User: An alanine on one of the target's helices sits among several binder side chains at once. The target is a YCII domain-containing protein from a Rubrivivax bacterium, possibly just one domain, and the binder is a nanobody.

Target: MKEFILFMYNDALNAEAANDGEKWDNYFSNLHATGRFDGGSFIGLGLKFQKGQADQMSETDMDGIIRVRAESMAEAKVFLIGNPTYEAGGTVEIRELPRDE

Starting nanobody: QVQLVESGGGVVQAGGSLRLSCAASGSLEGIPVVAWYRQAPGNVRRLVAAISSRGALTNYEDSVRGRFTISRDNAENTVSLQMNSLKPEDTAIYYCNVIEDDEEDPRLEESWGQGTQVTVSS

Structure prediction before any mutation:
């Protein structure tokens, strides 16, 4: 069983649907029921720091993360069903979080 | 490549039931995900339900949750979608789909059937 992270981006065609609290409540309720949910968070404003450079505001339009367990990327795609960002035409990026052996 | 053939579509009154079947030409064993999509006229194809290789993970679009049940029979190389309490908004072409990983290529590969029409009248 591998771990994957979903990055939600603030680029949905239907922003009201993407930010609908009831749709998010339903999505998380279904996600909990799978037993595959490992937590998530909104991502707010941020700063970027680089040695020898001035601090900069983060310019990413990423606004949330969700971690799930799945056996493969194909299986992880199943979690897009009902995801409010995805269903509203927004971008959801899925990456594997590698585990130690 | 897996070839997929859907069946079981038809015309049914609202509140009725239909069972869709998808027969695969090759083994479904080891196939990570089999899914049903649907496409209403003038709309994009949308994911309706999905089931993992061992059936341990299922997921459904909210509008069909509790009414539709996806199942898979690896011995018969078939996937089914039991559709209960059908509504006119369920009218669409339903497509069977297989989603595969490649260990050396991050891109997912998908195989599609030709579709079967479901029409739900009031």
């Amino acid at each position: 069983m591998k771990e994957f992270i979903l990055f939600m981006y603030n680029d949905a065609l239907n922003a009201e649907a993407a930010n609908d609290g009831e749709k998010w409540d339903n999505y998380f309720s279904n996600l909990h029921a799978t037993g595959r949910f490992d937590g998530g968070s909104f991502i707010g404003l941020g700063l970027k720091f680089q040695k020898g450079q001035a601090d900069q505001m983060s310019e990413t339009d990423m606004d949330g993360i969700i971690r799930v367990r799945a056996e493969s990327m194909a299986e992880a795609k199943v979690f897009l069903i009902g995801n409010p960002t995805y269903e509203a035409g927004g971008t959801v990026e899925i990456r594997e979080l590698p585990r130690d052996e | 490549q897996v070839q997929l053939v859907e069946s079981g579509g038809g015309v049914v009154q609202a509140g009725g039931s239909l069972r869709l079947s998808c027969a695969a030409s090759g083994s479904l064993e080891g196939i990570p995900v089999v899914a049903w999509y649907r496409q209403a006229p003038g709309n994009v194809r949308r994911l309706v339900a999905a089931i993992s290789s061992r059936g341990a993970l299922t997921n459904y679009e909210d509008s069909v949750r509790g009414r539709f049940t996806i199942s898979r029979d690896n011995a018969e190389n078939t996937v089914s979608l039991q559709m209960n309490s059908l509504k006119p908004e369920d009218t669409a072409i339903y497509y069977c789909n297989v989603i595969e990983d490649d260990e050396e290529d991050p891109r997912l590969e998908e195989s599609w059937g030709q579709g079967t029409q479901v029409t739900v009248s009031s």

How do they meet?

Reply: Every structure and outcome here is a computer prediction, with nothing measured. Numbering is sequential along each chain, rather than by an antibody scheme. That alanine is target Ala74, contacted by binder CDR1 and CDR3, while CDR2 covers nearby target Glu75, Val78 and Phe79. Each mutant is compared with the template, the best nanobody so far.

User: Take Arg54Asp and Ala56Ser in CDR2. Arg54 has no steady contact, and Ala56 grazes target Arg36.

Reply: Predicted affinity is higher, and this becomes the template. Ser56 hydrogen-bonds to target Arg36, Asp54 makes no steady contact, and binder Asn59 stops packing on target Val78. The hydroxyl plausibly helps, though the edits cannot be separated.

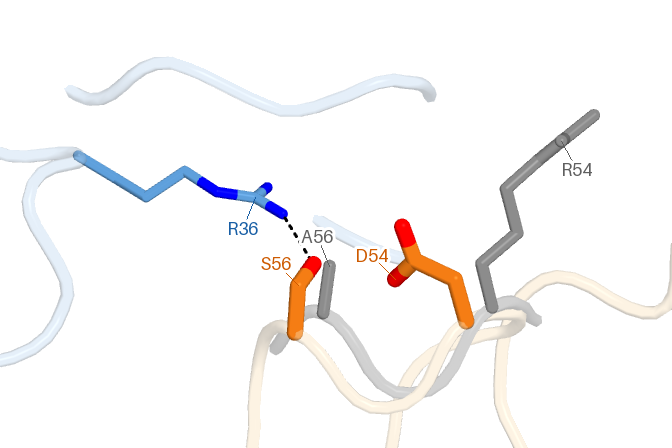
Ala56Ser and Arg54Asp near target Arg36, with old side chains gray, new ones orange and target residues blue. Here and below, any dashes link polar atoms that lie close in one sampled model; the text follows the consensus of the predictions, so the two can differ.

User: What about Ile99Leu and Pro106Gly in CDR3? Ile99 packs on target Ala74, and Pro106 has no steady contact.

Reply: Computed binding goes up, so both edits are kept. Leu99 reaches target Lys77 as well as Ala74, while binder Glu110 loses its salt bridge to Lys77. Gly106 stays clear of the target. Wider packing or a freer loop could be responsible.

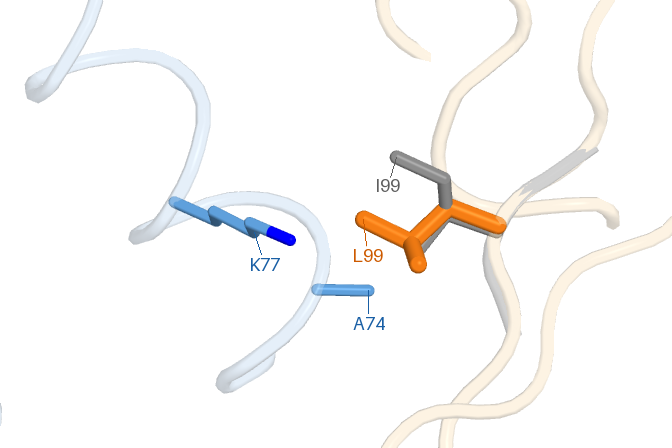
Ile99Leu beside target Ala74 and Lys77.

User: Val33 in CDR1 packs on target Ala74, Glu75 and Val78. Asn59 in CDR2 hydrogen-bonds to the backbone of target Val78 and Ile81 and packs on Ile81. How do Val33His and Asn59Tyr fare?

Reply: This is a much poorer predicted binder, with no reliable placement on the target. Either ring may crowd the interface.

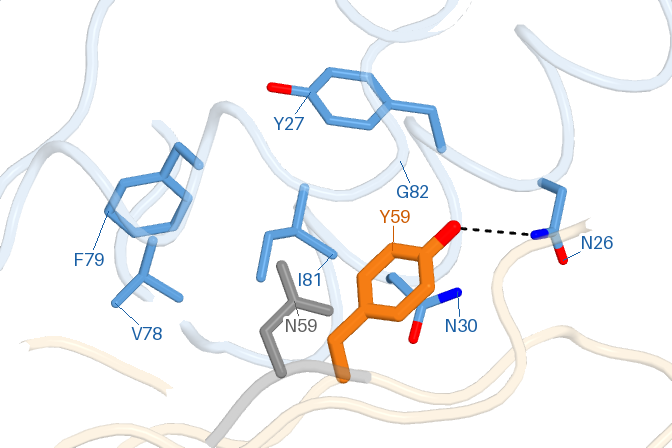
Asn59Tyr with target residues including Asn30, Val78 and Ile81.

User: And Ser52Phe with Leu108Pro? Ser52 in CDR2 rests on target Glu75, and Leu108 in CDR3 on target Met73, Ala74 and Lys77.

Reply: Predicted affinity is far lower, and the binding mode is uncertain. Phenylalanine may be too bulky, and proline may cost packing or bend the loop.

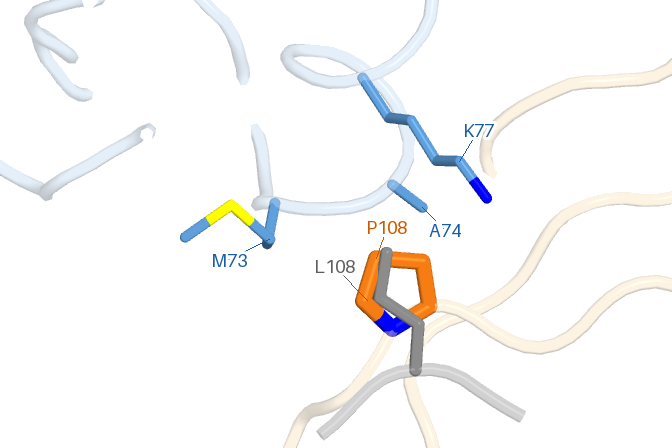
Leu108Pro by target Met73, Ala74 and Lys77.

User: Consider Ser56Arg and Thr58Ile in CDR2. Ser56 hydrogen-bonds to target Arg36, and Thr58 has no steady partner.

Reply: Computed binding goes down. Arg56 only brushes target Arg36, Ile58 makes no steady contact, and binder Asn59 regains packing on target Val78. Trading a hydrogen bond for neighbouring positive charges is a likely cost.

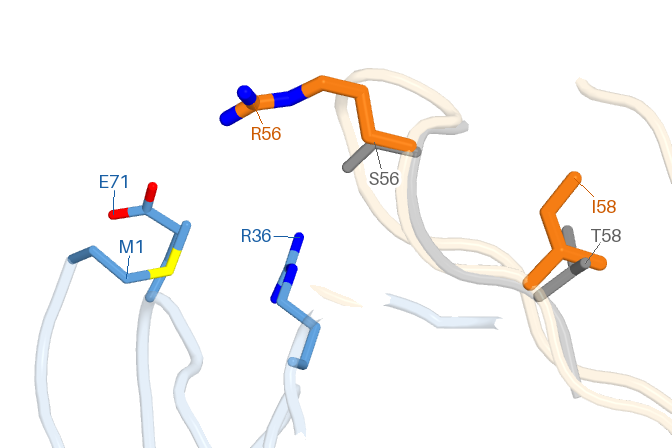
Ser56Arg and Thr58Ile with target Met1, Arg36 and Glu71.

User: What of Ser52Lys and Asp101Met? Ser52 meets target Glu75. Asp101 in CDR3 hydrogen-bonds to target Ser72 and the backbone of Met73 and Ala74, and packs on Ala74.

Reply: The pair is predicted to be very damaging, leaving no trustworthy complex. Aspartate suits the exposed backbone amides at a helix's start, and methionine probably cannot replace it. Lysine may also fit badly, despite the nearby acid.

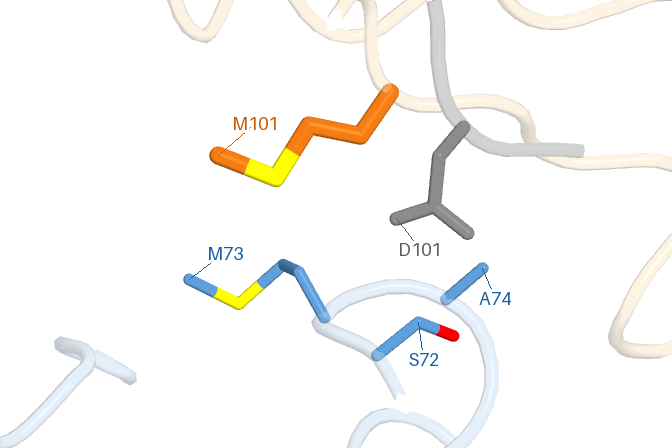
Asp101Met beside target Ser72, Met73 and Ala74.

User: Val33Tyr and Leu108Phe put rings where valine touches target Ala74, Glu75 and Val78, and leucine touches target Met73, Ala74 and Lys77. What happens?

Reply: A much weaker binder is expected. Tyr33 trades target Glu75 for Lys77, Phe108 loses Lys77, and binder Pro32 gains Glu75. The rings seem to rearrange the packing unfavorably.

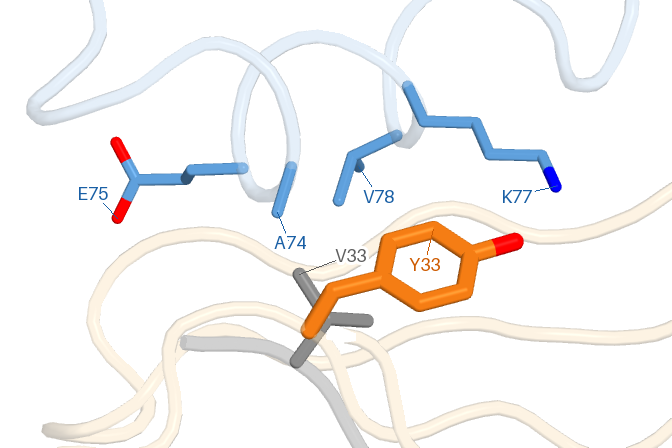
Val33Tyr against target Ala74, Glu75, Lys77 and Val78.

User: How about Leu57Arg with Leu99Ile? Leu57 in CDR2 packs on target Thr34, Glu75, Val78 and Phe79, and Leu99 on target Ala74 and Lys77.

Reply: Computed binding falls steeply, and no dependable structure emerges. I suspect the arginine, which brings charge into a largely nonpolar patch near target Arg36.

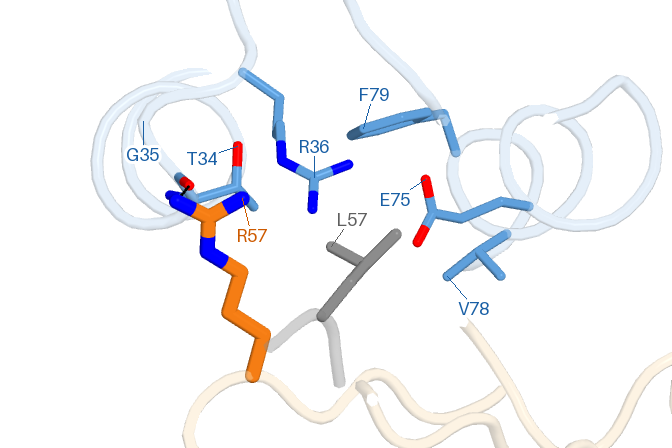
Leu57Arg among target residues including Thr34, Arg36, Val78 and Phe79.

User: Asn59Thr and Asp101Pro replace the residues that hydrogen-bond to the target backbone at Val78 and Ile81, and at Met73 and Ala74. What follows?

Reply: Predicted affinity is much lower, without a convincing docked position. Proline has no carboxylate to accept Asp101's bonds, which may matter, but threonine's share is unknown.

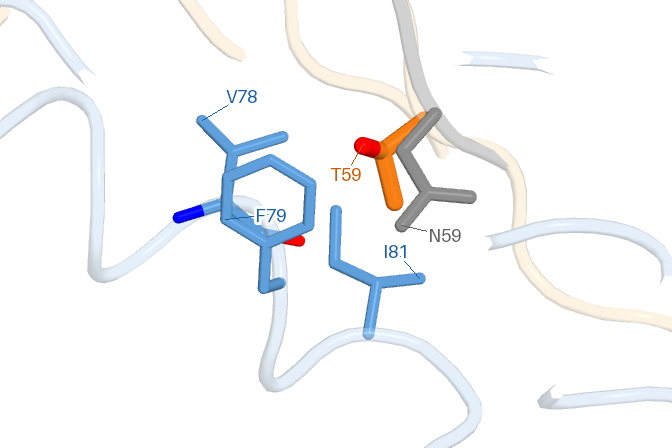
Asn59Thr laid onto the template's pose, near target Val78, Phe79 and Ile81.

User: Suppose Asp101Pro comes with Leu99Met, replacing two residues that contact target Ala74 and its neighbours.

Reply: That makes a far poorer predicted binder, whose placement is unresolved. The shared proline strengthens the suspicion that Asp101 matters.

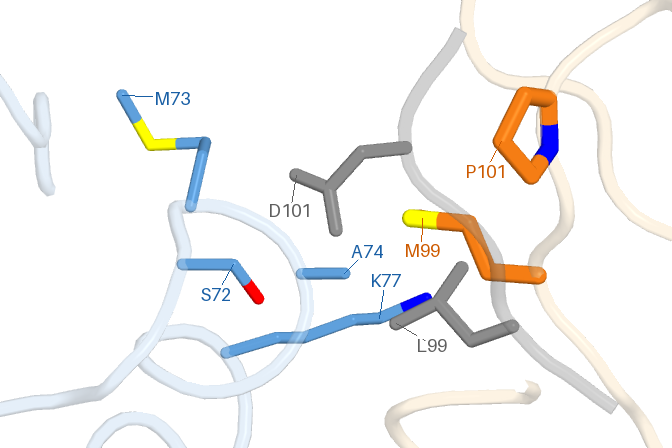
Leu99Met and Asp101Pro with target Ser72, Met73, Ala74 and Lys77.

User: And Leu28Ile with Leu99Ile? Leu28 in CDR1 has no steady contact, while Leu99 touches target Ala74 and Lys77.

Reply: They are predicted to be tolerated, with little change, so the template stays. Ile28 remains out of contact and Ile99 keeps only target Ala74. Binder Glu110 recovers its salt bridge to target Lys77, and binder Asn59 its packing on target Val78, perhaps compensating. Either isomer appears workable at 99.

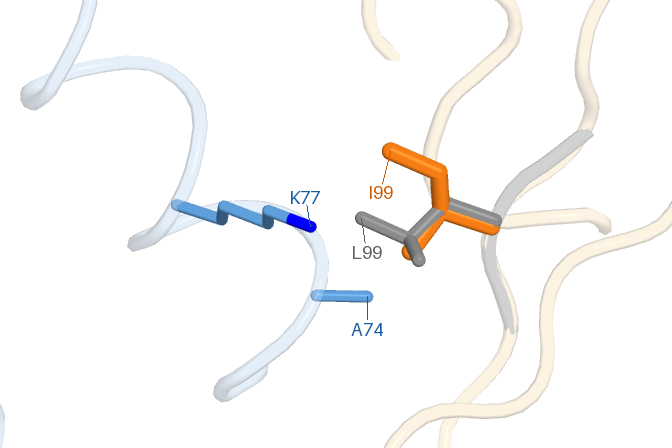
Leu99Ile next to target Ala74 and Lys77.

User: Pro32 in CDR1 packs on target Ala74, and Glu110 in CDR3 has no steady contact in the template. What do Pro32Ile and Glu110Tyr do?

Reply: Computed binding drops sharply, and the arrangement is uncertain. Proline may hold CDR1 in shape, though tyrosine could also interfere.

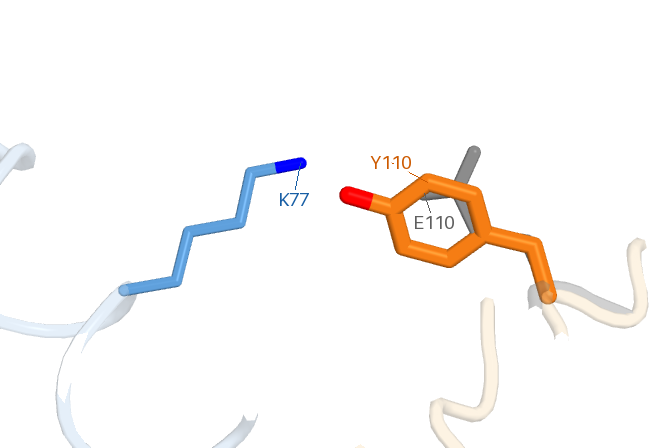
Glu110Tyr laid onto the template's pose, near target Lys77.

User: Take Val33Met and Ser56Asn, where valine meets target Ala74, Glu75 and Val78, and serine bonds to target Arg36.

Reply: The mutant is expected to bind much more weakly. Met33 loses target Glu75, and Asn56 has no steady contact. Binder Leu108 leaves target Lys77, while binder Glu110 regains its salt bridge and Asn59 its packing on target Val78. The losses apparently outweigh those gains.

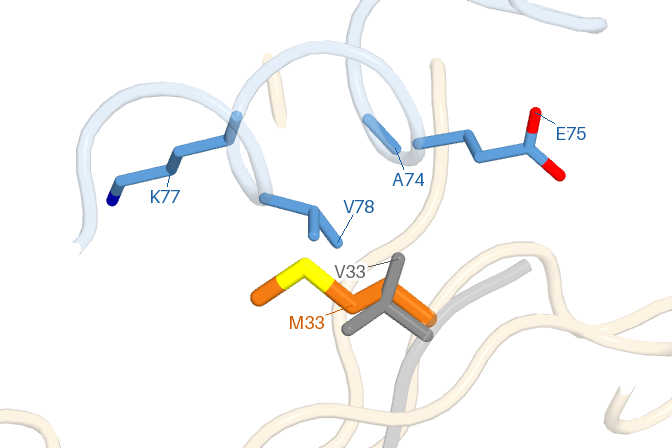
Val33Met by target Ala74, Glu75, Lys77 and Val78.

User: What if Val33Met accompanies Leu99Tyr? Both old residues pack on target Ala74.

Reply: Predicted affinity falls a long way, with no credible complex. Two larger side chains may overfill the space around that alanine.

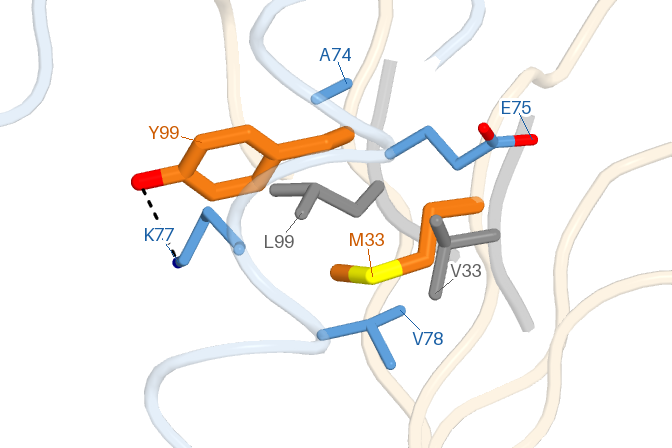
Val33Met and Leu99Tyr with target Ala74, Glu75, Lys77 and Val78.

User: Pro32Leu and Leu99Ile also replace two residues touching target Ala74. How do they compare?

Reply: They are predicted to be severely damaging, and the nanobody cannot be placed reliably. Since Ile99 is tolerated elsewhere, losing the proline is the likelier cause.

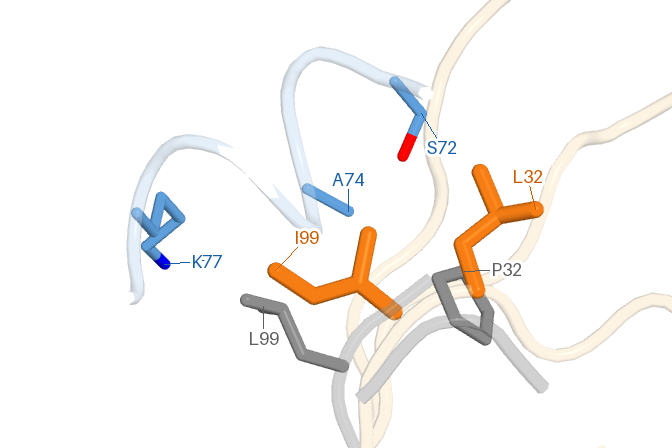
Leu99Ile and Pro32Leu near target Ser72, Ala74 and Lys77.

User: Val33Thr and Asn59Asp keep similar shapes. Valine packs on target Ala74, Glu75 and Val78, and asparagine bonds to the backbone of target Val78 and Ile81. What is the result?

Reply: Computed binding goes far down. Thr33 swaps its packing for a hydrogen bond to target Ala74's backbone. Asp59 only packs on target Ile81, and binder Leu108 loses target Lys77. Position 33 may need nonpolar contact, and aspartate cannot donate hydrogen bonds to backbone carbonyls.

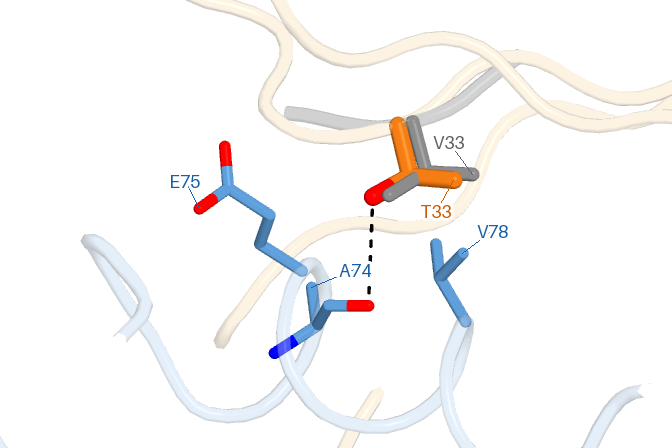
Val33Thr beside target Ala74, Glu75 and Val78.

User: And Gly55Ser with Asn59Gly in CDR2? Gly55 has no steady contact, and Asn59 has those same backbone bonds.

Reply: This is a better predicted binder and becomes the template. Ser55 has no steady contact, and Gly59 just skims target Val78 and Ile81. Binder Ala50 loses target Val78, and binder Asp54 approaches the like-charged target Glu75. These contacts do not explain the gain, though glycine might let the loop settle differently.

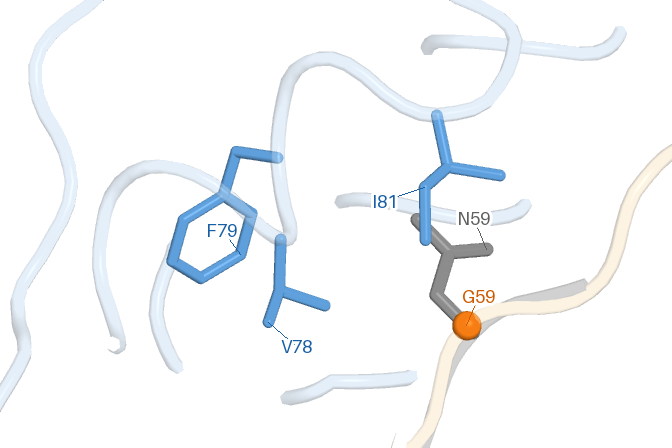
Asn59Gly near target Val78, Phe79 and Ile81.

User: Which design is best overall?

Reply: That one, carrying Arg54Asp, Gly55Ser, Ala56Ser, Asn59Gly, Ile99Leu and Pro106Gly. Its predicted affinity is far higher than the starting nanobody's, and its interface is confidently modelled.

Final nanobody: QVQLVESGGGVVQAGGSLRLSCAASGSLEGIPVVAWYRQAPGNVRRLVAAISSDSSLTGYEDSVRGRFTISRDNAENTVSLQMNSLKPEDTAIYYCNVLEDDEEDGRLEESWGQGTQVTVSS

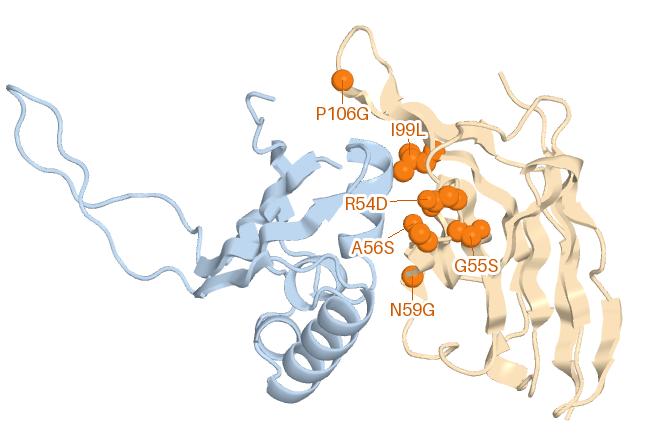
The final complex, with the target pale blue, the binder pale orange and side chains that differ from the start as orange spheres.

User: What does this target want from a binder?

Reply: The predictions favor compact nonpolar side chains around target Ala74 and Val78: binder Pro32, Val33, Leu108 and leucine or isoleucine at 99. Binder Leu57 covers the patch around target Thr34 and Phe79, and framework Leu47 meets target Ile81. For polar contacts, they favor binder Asp101 at the helix start by target Ser72, and binder Ser56 facing target Arg36. Serine suits binder position 52 and glycine suits 59, where asparagine's hydrogen bonds appear dispensable.

They disfavor bulky or polar replacements for binder Val33, aromatic rings crowding target Ala74, positive charge near target Arg36, and losing binder Pro32 or Asp101. Because every edit comes in a pair, each single-position preference remains an inference.